Researcher: The surface this nanobody covers is a patch of strands and neighbouring helices on a DUF695 domain-containing protein from Burkholderiaceae.

The target is: MGILKWLTVTLAFAACTAASAAPEEKAWEVLAAKDSAGNVRRIVRYRSDLPTWVQKASFASLVVISWPSGSPGGMPTKSESEQHYAFEDSLQAAEEWERTAVLAAAVTGEGKVQWHFLARSHDEFMRVLNKTLQGKPRLPITISLEKDPQWSNYRSFAGAR

The starting binder is: EVQLQASGGGLVQAGGSLRLSCAASGRTSRIYAMAWFRQAPGKEREFVTAIIRSTGSTSYTDSVKGRFTISRDNAKNTVYLEMNSLKPEDTAVYYCATRTFGSGSFLDMELFYYYWGQGTQVTVSS

A model of the two together, with the target as the first chain:
Amino acid sequence: MGILKWLTVTLAFAACTAASAAPEEKAWEVLAAKDSAGNVRRIVRYRSDLPTWVQKASFASLVVISWPSGSPGGMPTKSESEQHYAFEDSLQAAEEWERTAVLAAAVTGEGKVQWHFLARSHDEFMRVLNKTLQGKPRLPITISLEKDPQWSNYRSFAGAR
Amino acid sequence: EVQLQASGGGLVQAGGSLRLSCAASGRTSRIYAMAWFRQAPGKEREFVTAIIRSTGSTSYTDSVKGRFTISRDNAKNTVYLEMNSLKPEDTAVYYCATRTFGSGSFLDMELFYYYWGQGTQVTVSS
Repeated sequence: MGILKWLTVTLAFAACTAASAAPEEKAWEVLAAKDSAGNVRRIVRYRSDLPTWVQKASFASLVVISWPSGSPGGMPTKSESEQHYAFEDSLQAAEEWERTAVLAAAVTGEGKVQWHFLARSHDEFMRVLNKTLQGKPRLPITISLEKDPQWSNYRSFAGAR
Repeated sequence: EVQLQASGGGLVQAGGSLRLSCAASGRTSRIYAMAWFRQAPGKEREFVTAIIRSTGSTSYTDSVKGRFTISRDNAKNTVYLEMNSLKPEDTAVYYCATRTFGSGSFLDMELFYYYWGQGTQVTVSS
């Protein structure tokens, strides 16, 4: 009867120490279109990934908010841009806090800024919007309320969704 | 809202050093990146450096690489700018700024910085 010898092979895996940083925030992608002189004429910002609570079956509403720009060449001035981003930040924060919508894309140029929201419903979106605007000067915005159960609008920015 | 308070400016001799601070308050959890811009007399405001809050990734304009270092203290919602080997050309008002949307692209684009501090004067004598 042969004696069985056990060989223990210890595989030393290099421990790839994951950085102890917090989980990465979901990223935005930025596309800039330039004219032949190199001037930026259009900027598209879109979410490359959405929060996990934003599910296609529940977020079948599309809200597009447009804010015209008066600037020559169709890009906002610094002052206009500050107003646009103040509005964007306050609304995005309010909708995300209530989990009623997410800002999926923003397009700047050609005489306007347009914000594209994926929303649970138009009514919930408008409730949060009106609450956010309460007590503030009237803004030069127009609002389009659409159904988009296939996320065709978001997919046109994100390429594969 | 985010409020930014920049400090630490002053007068230094060429070759000297300064440390700037920018403290953020308000809705700081939404800050993605913090940056320093500067405006010299008679010039457009220009990008100096930025740091991404979550990763610590940095970007520098070429004229300050190797001389300036940005760092962060996320617990205090503060960024620092260590400025070494200062030159008269570094004379400017230095502004800190934040952006809330999360992209590492175009960190040098002023249009994407949304909340701004009042600025702090840096003067480098020859």

Modeller: The structures and outcomes here are all computed, so each verdict comes from a prediction and not from an experiment. Numbering runs sequentially along each chain, with no antibody scheme. The binder's CDR3 loop lies across the target's strand residues W28, V30, A32, I43 and R45, and reaches its helical residues K78, Y85 and D89. Each round mutates the working design, the best binder so far, and only improvements carry forward.

Researcher: What does S105P do in CDR3?

Modeller: It is expected to make a far weaker binder. The serine rests against target V30, whereas with proline the binder cannot be placed reliably. Proline restricts the backbone and lacks an amide hydrogen, which may upset the loop's shape.

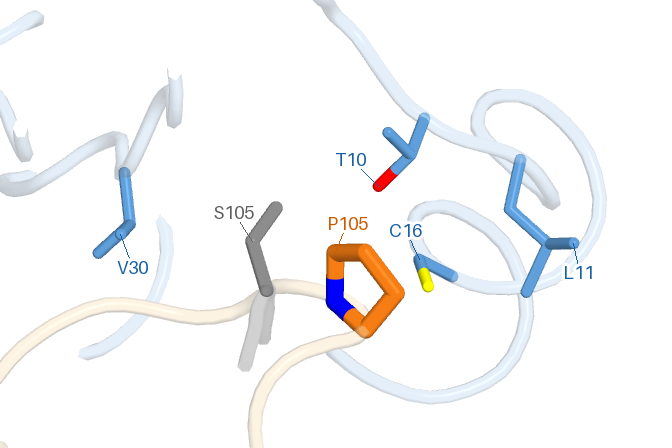
S105P is shown with target T10, L11, C16 and V30, the old side chain in gray, the new in orange and the target's residues in blue. Dashes in these pictures mark polar contacts in a single prediction; the discussion ignores those that don't recur across predictions.

Researcher: And S54T, in CDR2?

Modeller: Predicted binding is about the same. Threonine hydrogen-bonds to target E25, where serine has no steady partner. However, binder S105 loses contact with target V30, and binder Y114 with target D89, perhaps cancelling the gain.

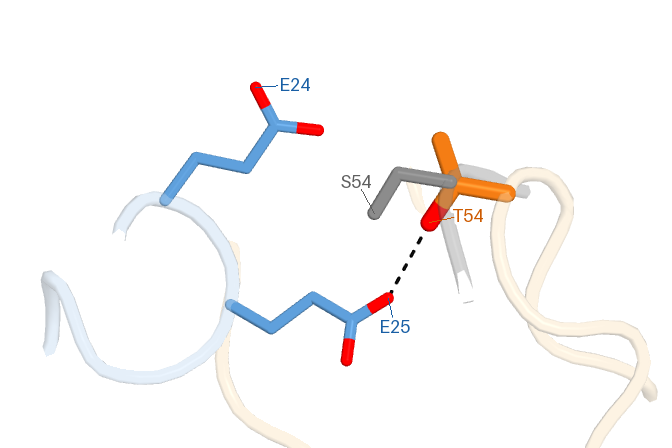
S54T is shown with target E24 and E25.

Researcher: What about F106W in CDR3?

Modeller: A weaker binder is expected. Phenylalanine lies against target V30 and A32, and with tryptophan no dependable arrangement emerges. The larger ring may not fit this small hydrophobic patch.

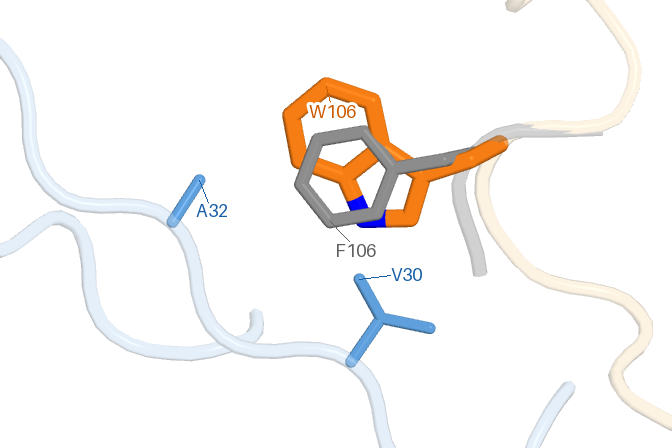
F106W appears with target V30 and A32.

Researcher: How do S105K and F112L fare together in CDR3?

Modeller: The result is expected to be a stronger binder and becomes the working design. Position 105 trades contact with target V30 for a salt bridge to E29. Binder F112 touches target V30, I43, R45 and Y85, while leucine keeps only I43. The charge pair is a plausible cause, but neither mutation is tested alone.

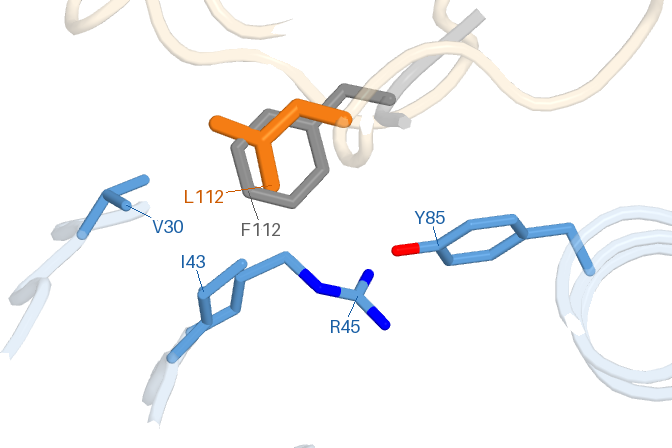
F112L is shown with target V30, I43, R45 and Y85.

Researcher: What follows from R27Q in CDR1 with F106V?

Modeller: That design is expected to bind more weakly. Glutamine loses a faint contact with target A93, and valine gives up target V30 and A32. Binder M109 picks up A32, but binder S103 and L112 leave target W28 and I43. Valine may be too short, though R27Q could share the blame.

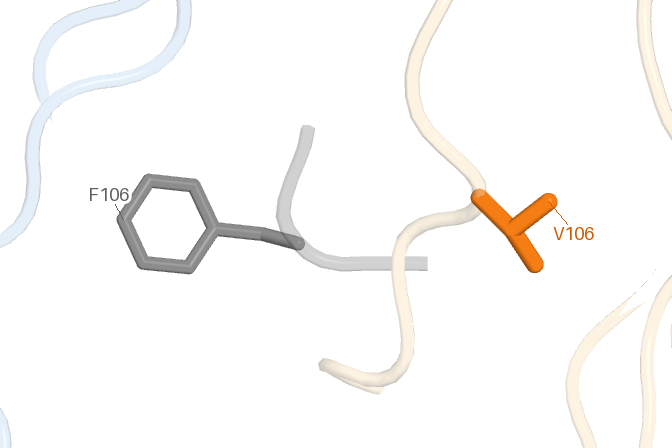
F106V is shown with the old binder laid onto the new pose and no target residue close enough to draw.

Researcher: And E110D with L111M, both in CDR3?

Modeller: No real change in binding is predicted. Aspartate loses a marginal contact with target K78. Methionine keeps leucine's contact with target I43 and the backbone hydrogen bond to Y85, and adds M75, so another sizeable hydrophobic side chain seems acceptable here.

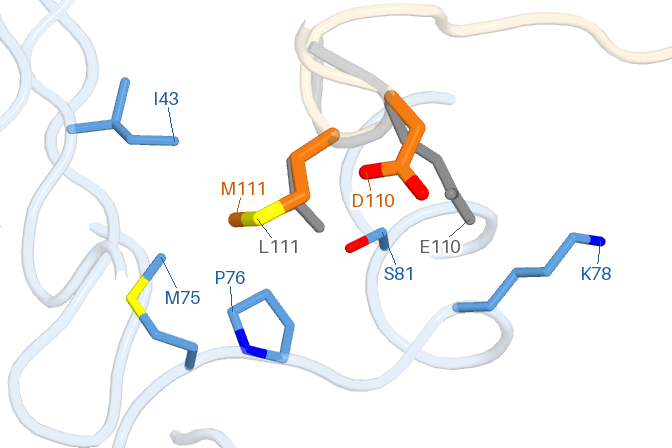
L111M and E110D appear with target I43, M75, P76, K78 and S81.

Researcher: What does F101R do in CDR3?

Modeller: It is expected to give a weaker binder. Phenylalanine sits against target W28, V30 and R45. Arginine keeps W28 and gains a salt bridge to target E88 and a hydrogen bond to Q92, but leaves V30 and brings positive charge near R45. Binder R30 also loses its salt bridge to target D89, and binder S103 and L112 lose packing. The new polar bonds apparently cannot repay those costs.

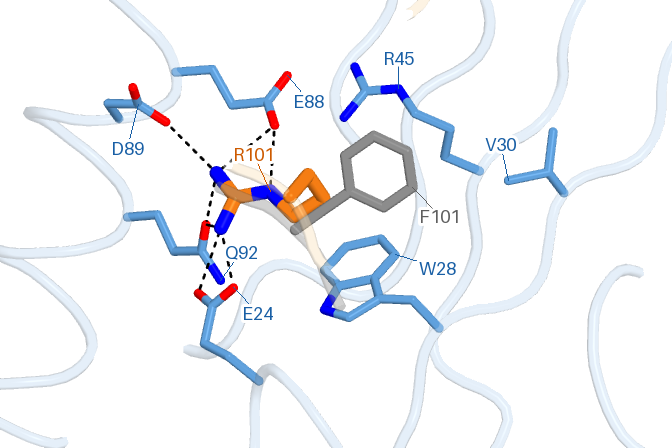
F101R is shown with target W28, V30, R45, E88 and Q92.

Researcher: And Y114Q, further along CDR3?

Modeller: A stronger binder is expected, so Y114Q joins the working design. Both side chains lie against target Y85. Elsewhere, binder R27 gains a salt bridge to target D89, binder L112 moves from target I43 to V30, and binder S103 loosens from target W28. The slimmer side chain may let the loops settle differently.

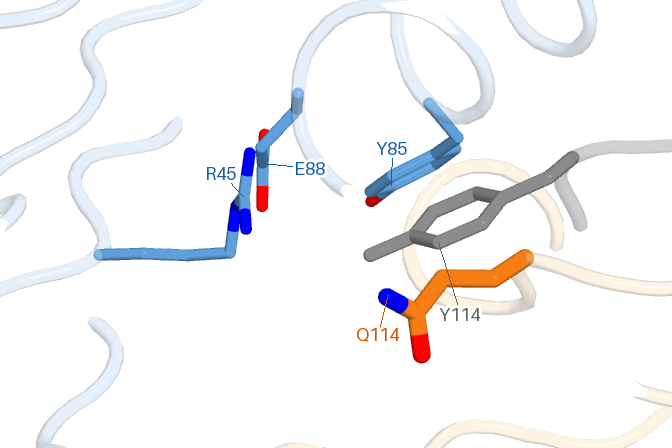
Y114Q appears with target R45, Y85 and E88.

Researcher: What happens with S103E in CDR3?

Modeller: Expected binding is weaker. Serine only grazes target W28 and V30, while glutamate presses against target E29, and binder E1 comes near target D89. Repulsion between negative charges is a likely cause.

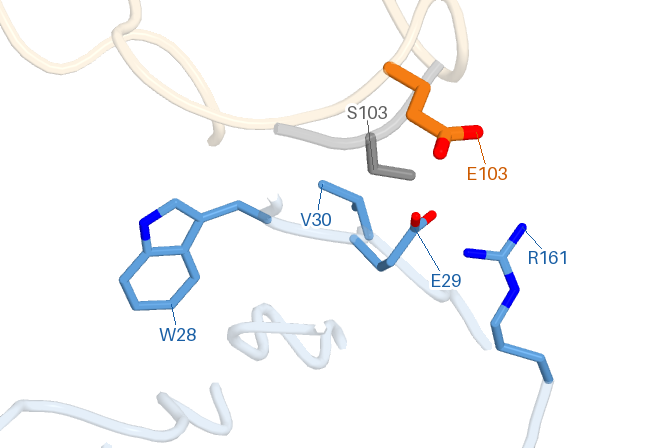
S103E is shown with target W28, E29, V30 and R161.

Researcher: How about S29N in CDR1 with L111I?

Modeller: This round leaves predicted binding about level. Neither residue at binder position 29 has a lasting contact. Isoleucine keeps target I43 and the backbone bond to Y85 and adds P76, again suggesting tolerance for similar hydrophobic groups. Binder L112 regains target I43, while binder E1 approaches the like charge of target D89.

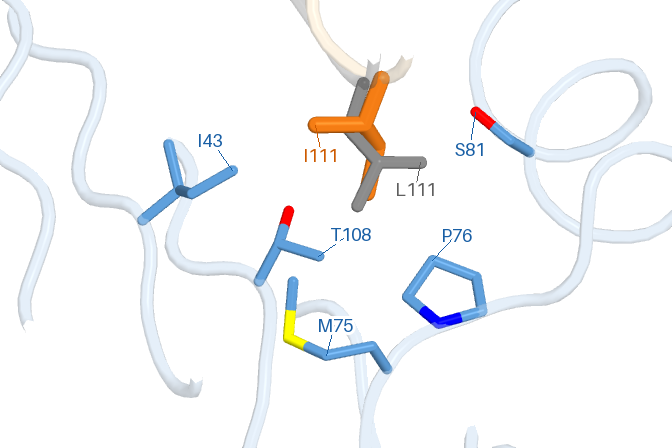
L111I appears with target I43, M75, P76, S81 and T108.

Researcher: And S54K with L112M?

Modeller: Together they are expected to make a weaker binder. Position 54 goes from skimming target P23 and E24 to a salt bridge with E25. Methionine keeps target V30 but exchanges R45 for I43. These contacts do not clearly explain the decline.

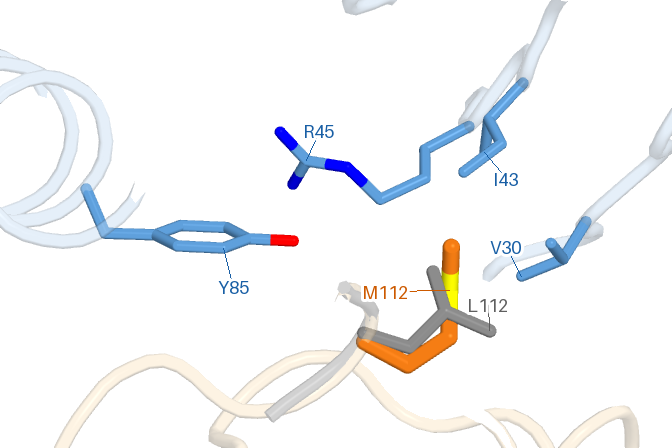
L112M is shown with target V30, I43, R45 and Y85.

Researcher: What of R53I in CDR2 with G102R in CDR3?

Modeller: A far weaker binder is expected. Beforehand, binder R53 has no stable contact and G102 lightly brushes target E25 and W28. Afterwards, the binder's placement is uncertain. Arginine may be too bulky for the glycine's place, but the two effects cannot be separated.

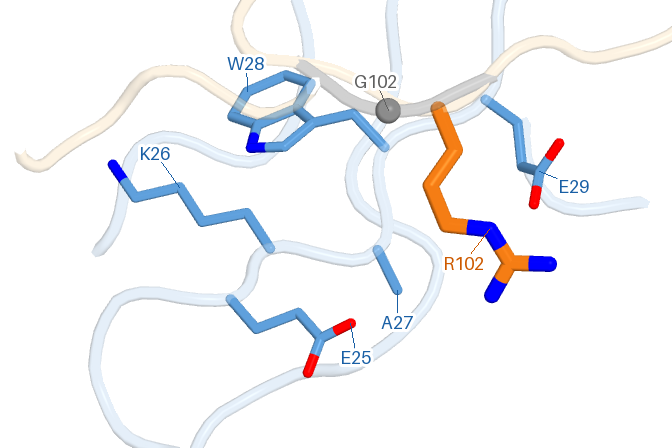
G102R appears with target E25, K26, A27, W28 and E29.

Researcher: And F101A with Y113F, in CDR3?

Modeller: The pair is expected to weaken binding. Alanine scarcely reaches target W28, V30 and R45, the binder shifts, and its R27 loses the salt bridge to target D89. Position 113 just grazes target Y85 either way, so the missing ring at 101 is the likelier, though unproven, cause.

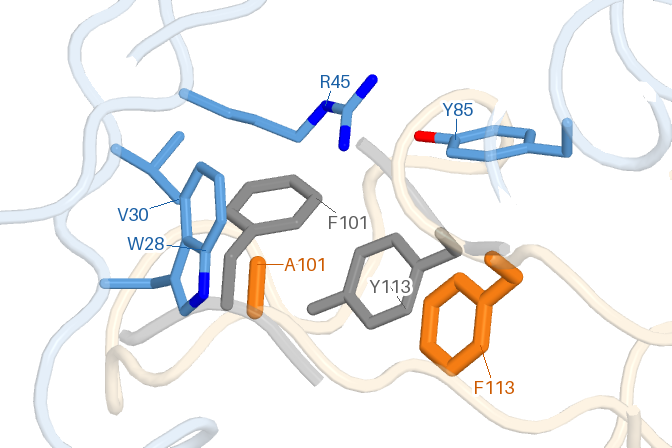
F101A and Y113F are shown with target W28, V30, R45 and Y85.

Researcher: What does L111T do?

Modeller: This is expected to be a weaker binder. The backbone bond to target Y85 survives, but position 111 loses target I43, which binder L112 picks up. Threonine is probably too small and polar to replace leucine.

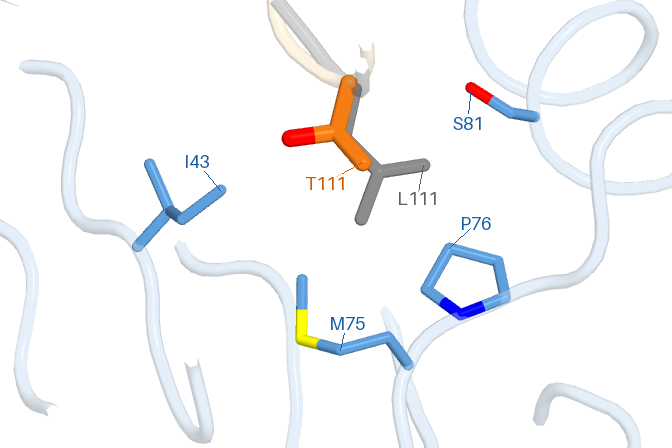
L111T appears with target I43, M75, P76 and S81.

Researcher: And S103I?

Modeller: The prediction is a weaker binder. Faint contacts with target W28 and V30 become faint ones with W28 and E29, and binder R27 loses its salt bridge to target D89. Since glutamate also fares poorly, size may matter here as well as charge.

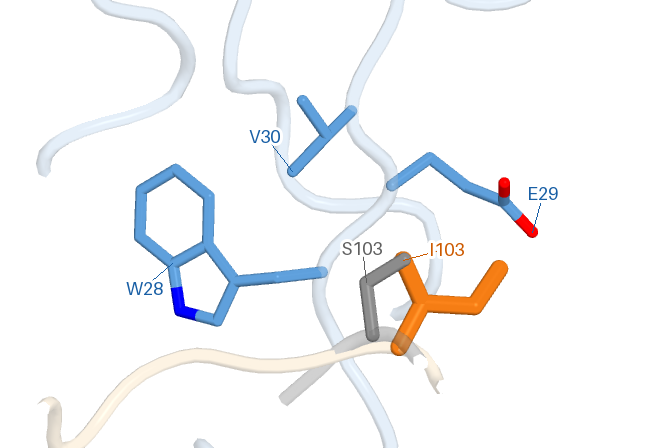
S103I is shown with target W28, E29 and V30.

Researcher: How does G102S fare?

Modeller: It is expected to yield a stronger binder and enters the working design. Where glycine has only glancing contacts, serine hydrogen-bonds to the backbone of target A27 and restores the starting design's backbone-to-backbone bond with target W28. This anchoring seems to outweigh losing the salt bridge between binder R27 and target D89.

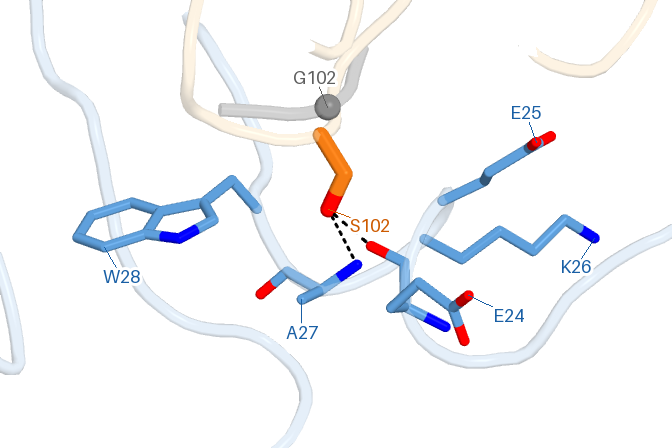
G102S appears with target E24, E25, K26, A27 and W28.

Researcher: And G104V with D108E, in CDR3?

Modeller: Expected binding is essentially unchanged, so neither is kept. Neither position holds a steady contact with the target before or after, which may explain the indifference.

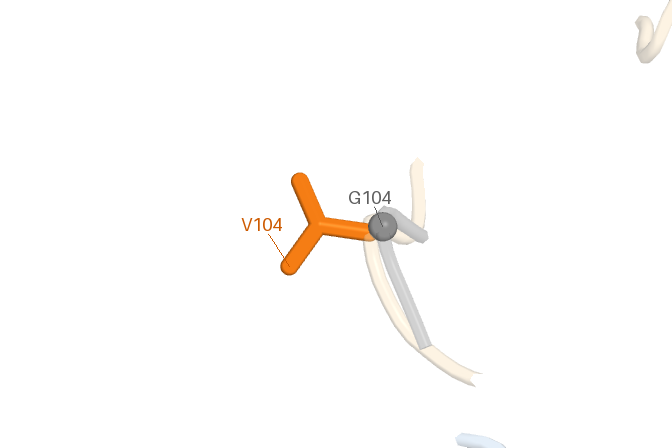
G104V is shown with no target residue close enough to draw.

Researcher: Which design is best overall?

Modeller: The one carrying G102S, S105K, F112L and Y114Q. Its interface is confidently modelled, and it is expected to be a far stronger binder than the start.

Its sequence is: EVQLQASGGGLVQAGGSLRLSCAASGRTSRIYAMAWFRQAPGKEREFVTAIIRSTGSTSYTDSVKGRFTISRDNAKNTVYLEMNSLKPEDTAVYYCATRTFSSGKFLDMELLYQYWGQGTQVTVSS

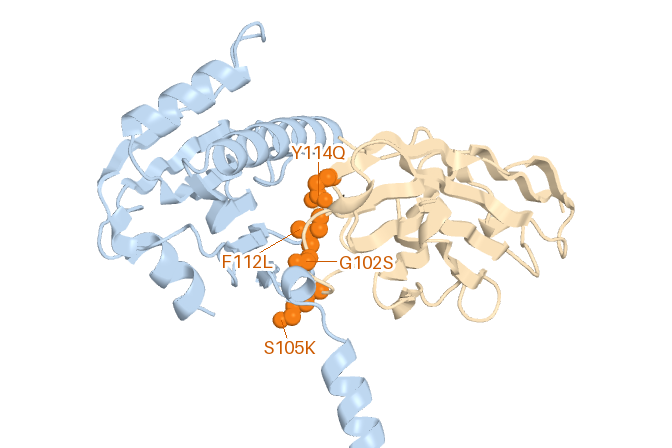
The whole final complex shows the target in pale blue and the binder in pale orange, with side chains that differ from the start as orange spheres.

Researcher: What does this target want from a binder?

Modeller: The predictions favor a CDR3 that covers the strands with well-fitted hydrophobic side chains. That means phenylalanine at 101 against target W28, V30 and R45, and at 106 against target V30 and A32. Position 111 suits leucine against target I43, with methionine or isoleucine apparently tolerated.

Around that core, they favor serine at 102, bonding to the target backbone at A27 and W28, and glutamine at 114, which hydrogen-bonds to target Y85 in the final model. Lysine at 105, facing target E29, and leucine at 112, against target V30 and R45, are supported only as a pair. On the helices, binder R30 and Y115 engage target D89, and binder E110 pairs with target K78, though no round isolates their worth.

The predictions disfavor proline at 105, tryptophan at 106, arginine at 101, threonine at 111, and glutamate or isoleucine at 103. Paired mutations also cast doubt on shrinking 101 or 106 and on arginine at 102. A new salt bridge or hydrogen bond is no guarantee of better predicted binding, especially when hydrophobic packing is lost in exchange.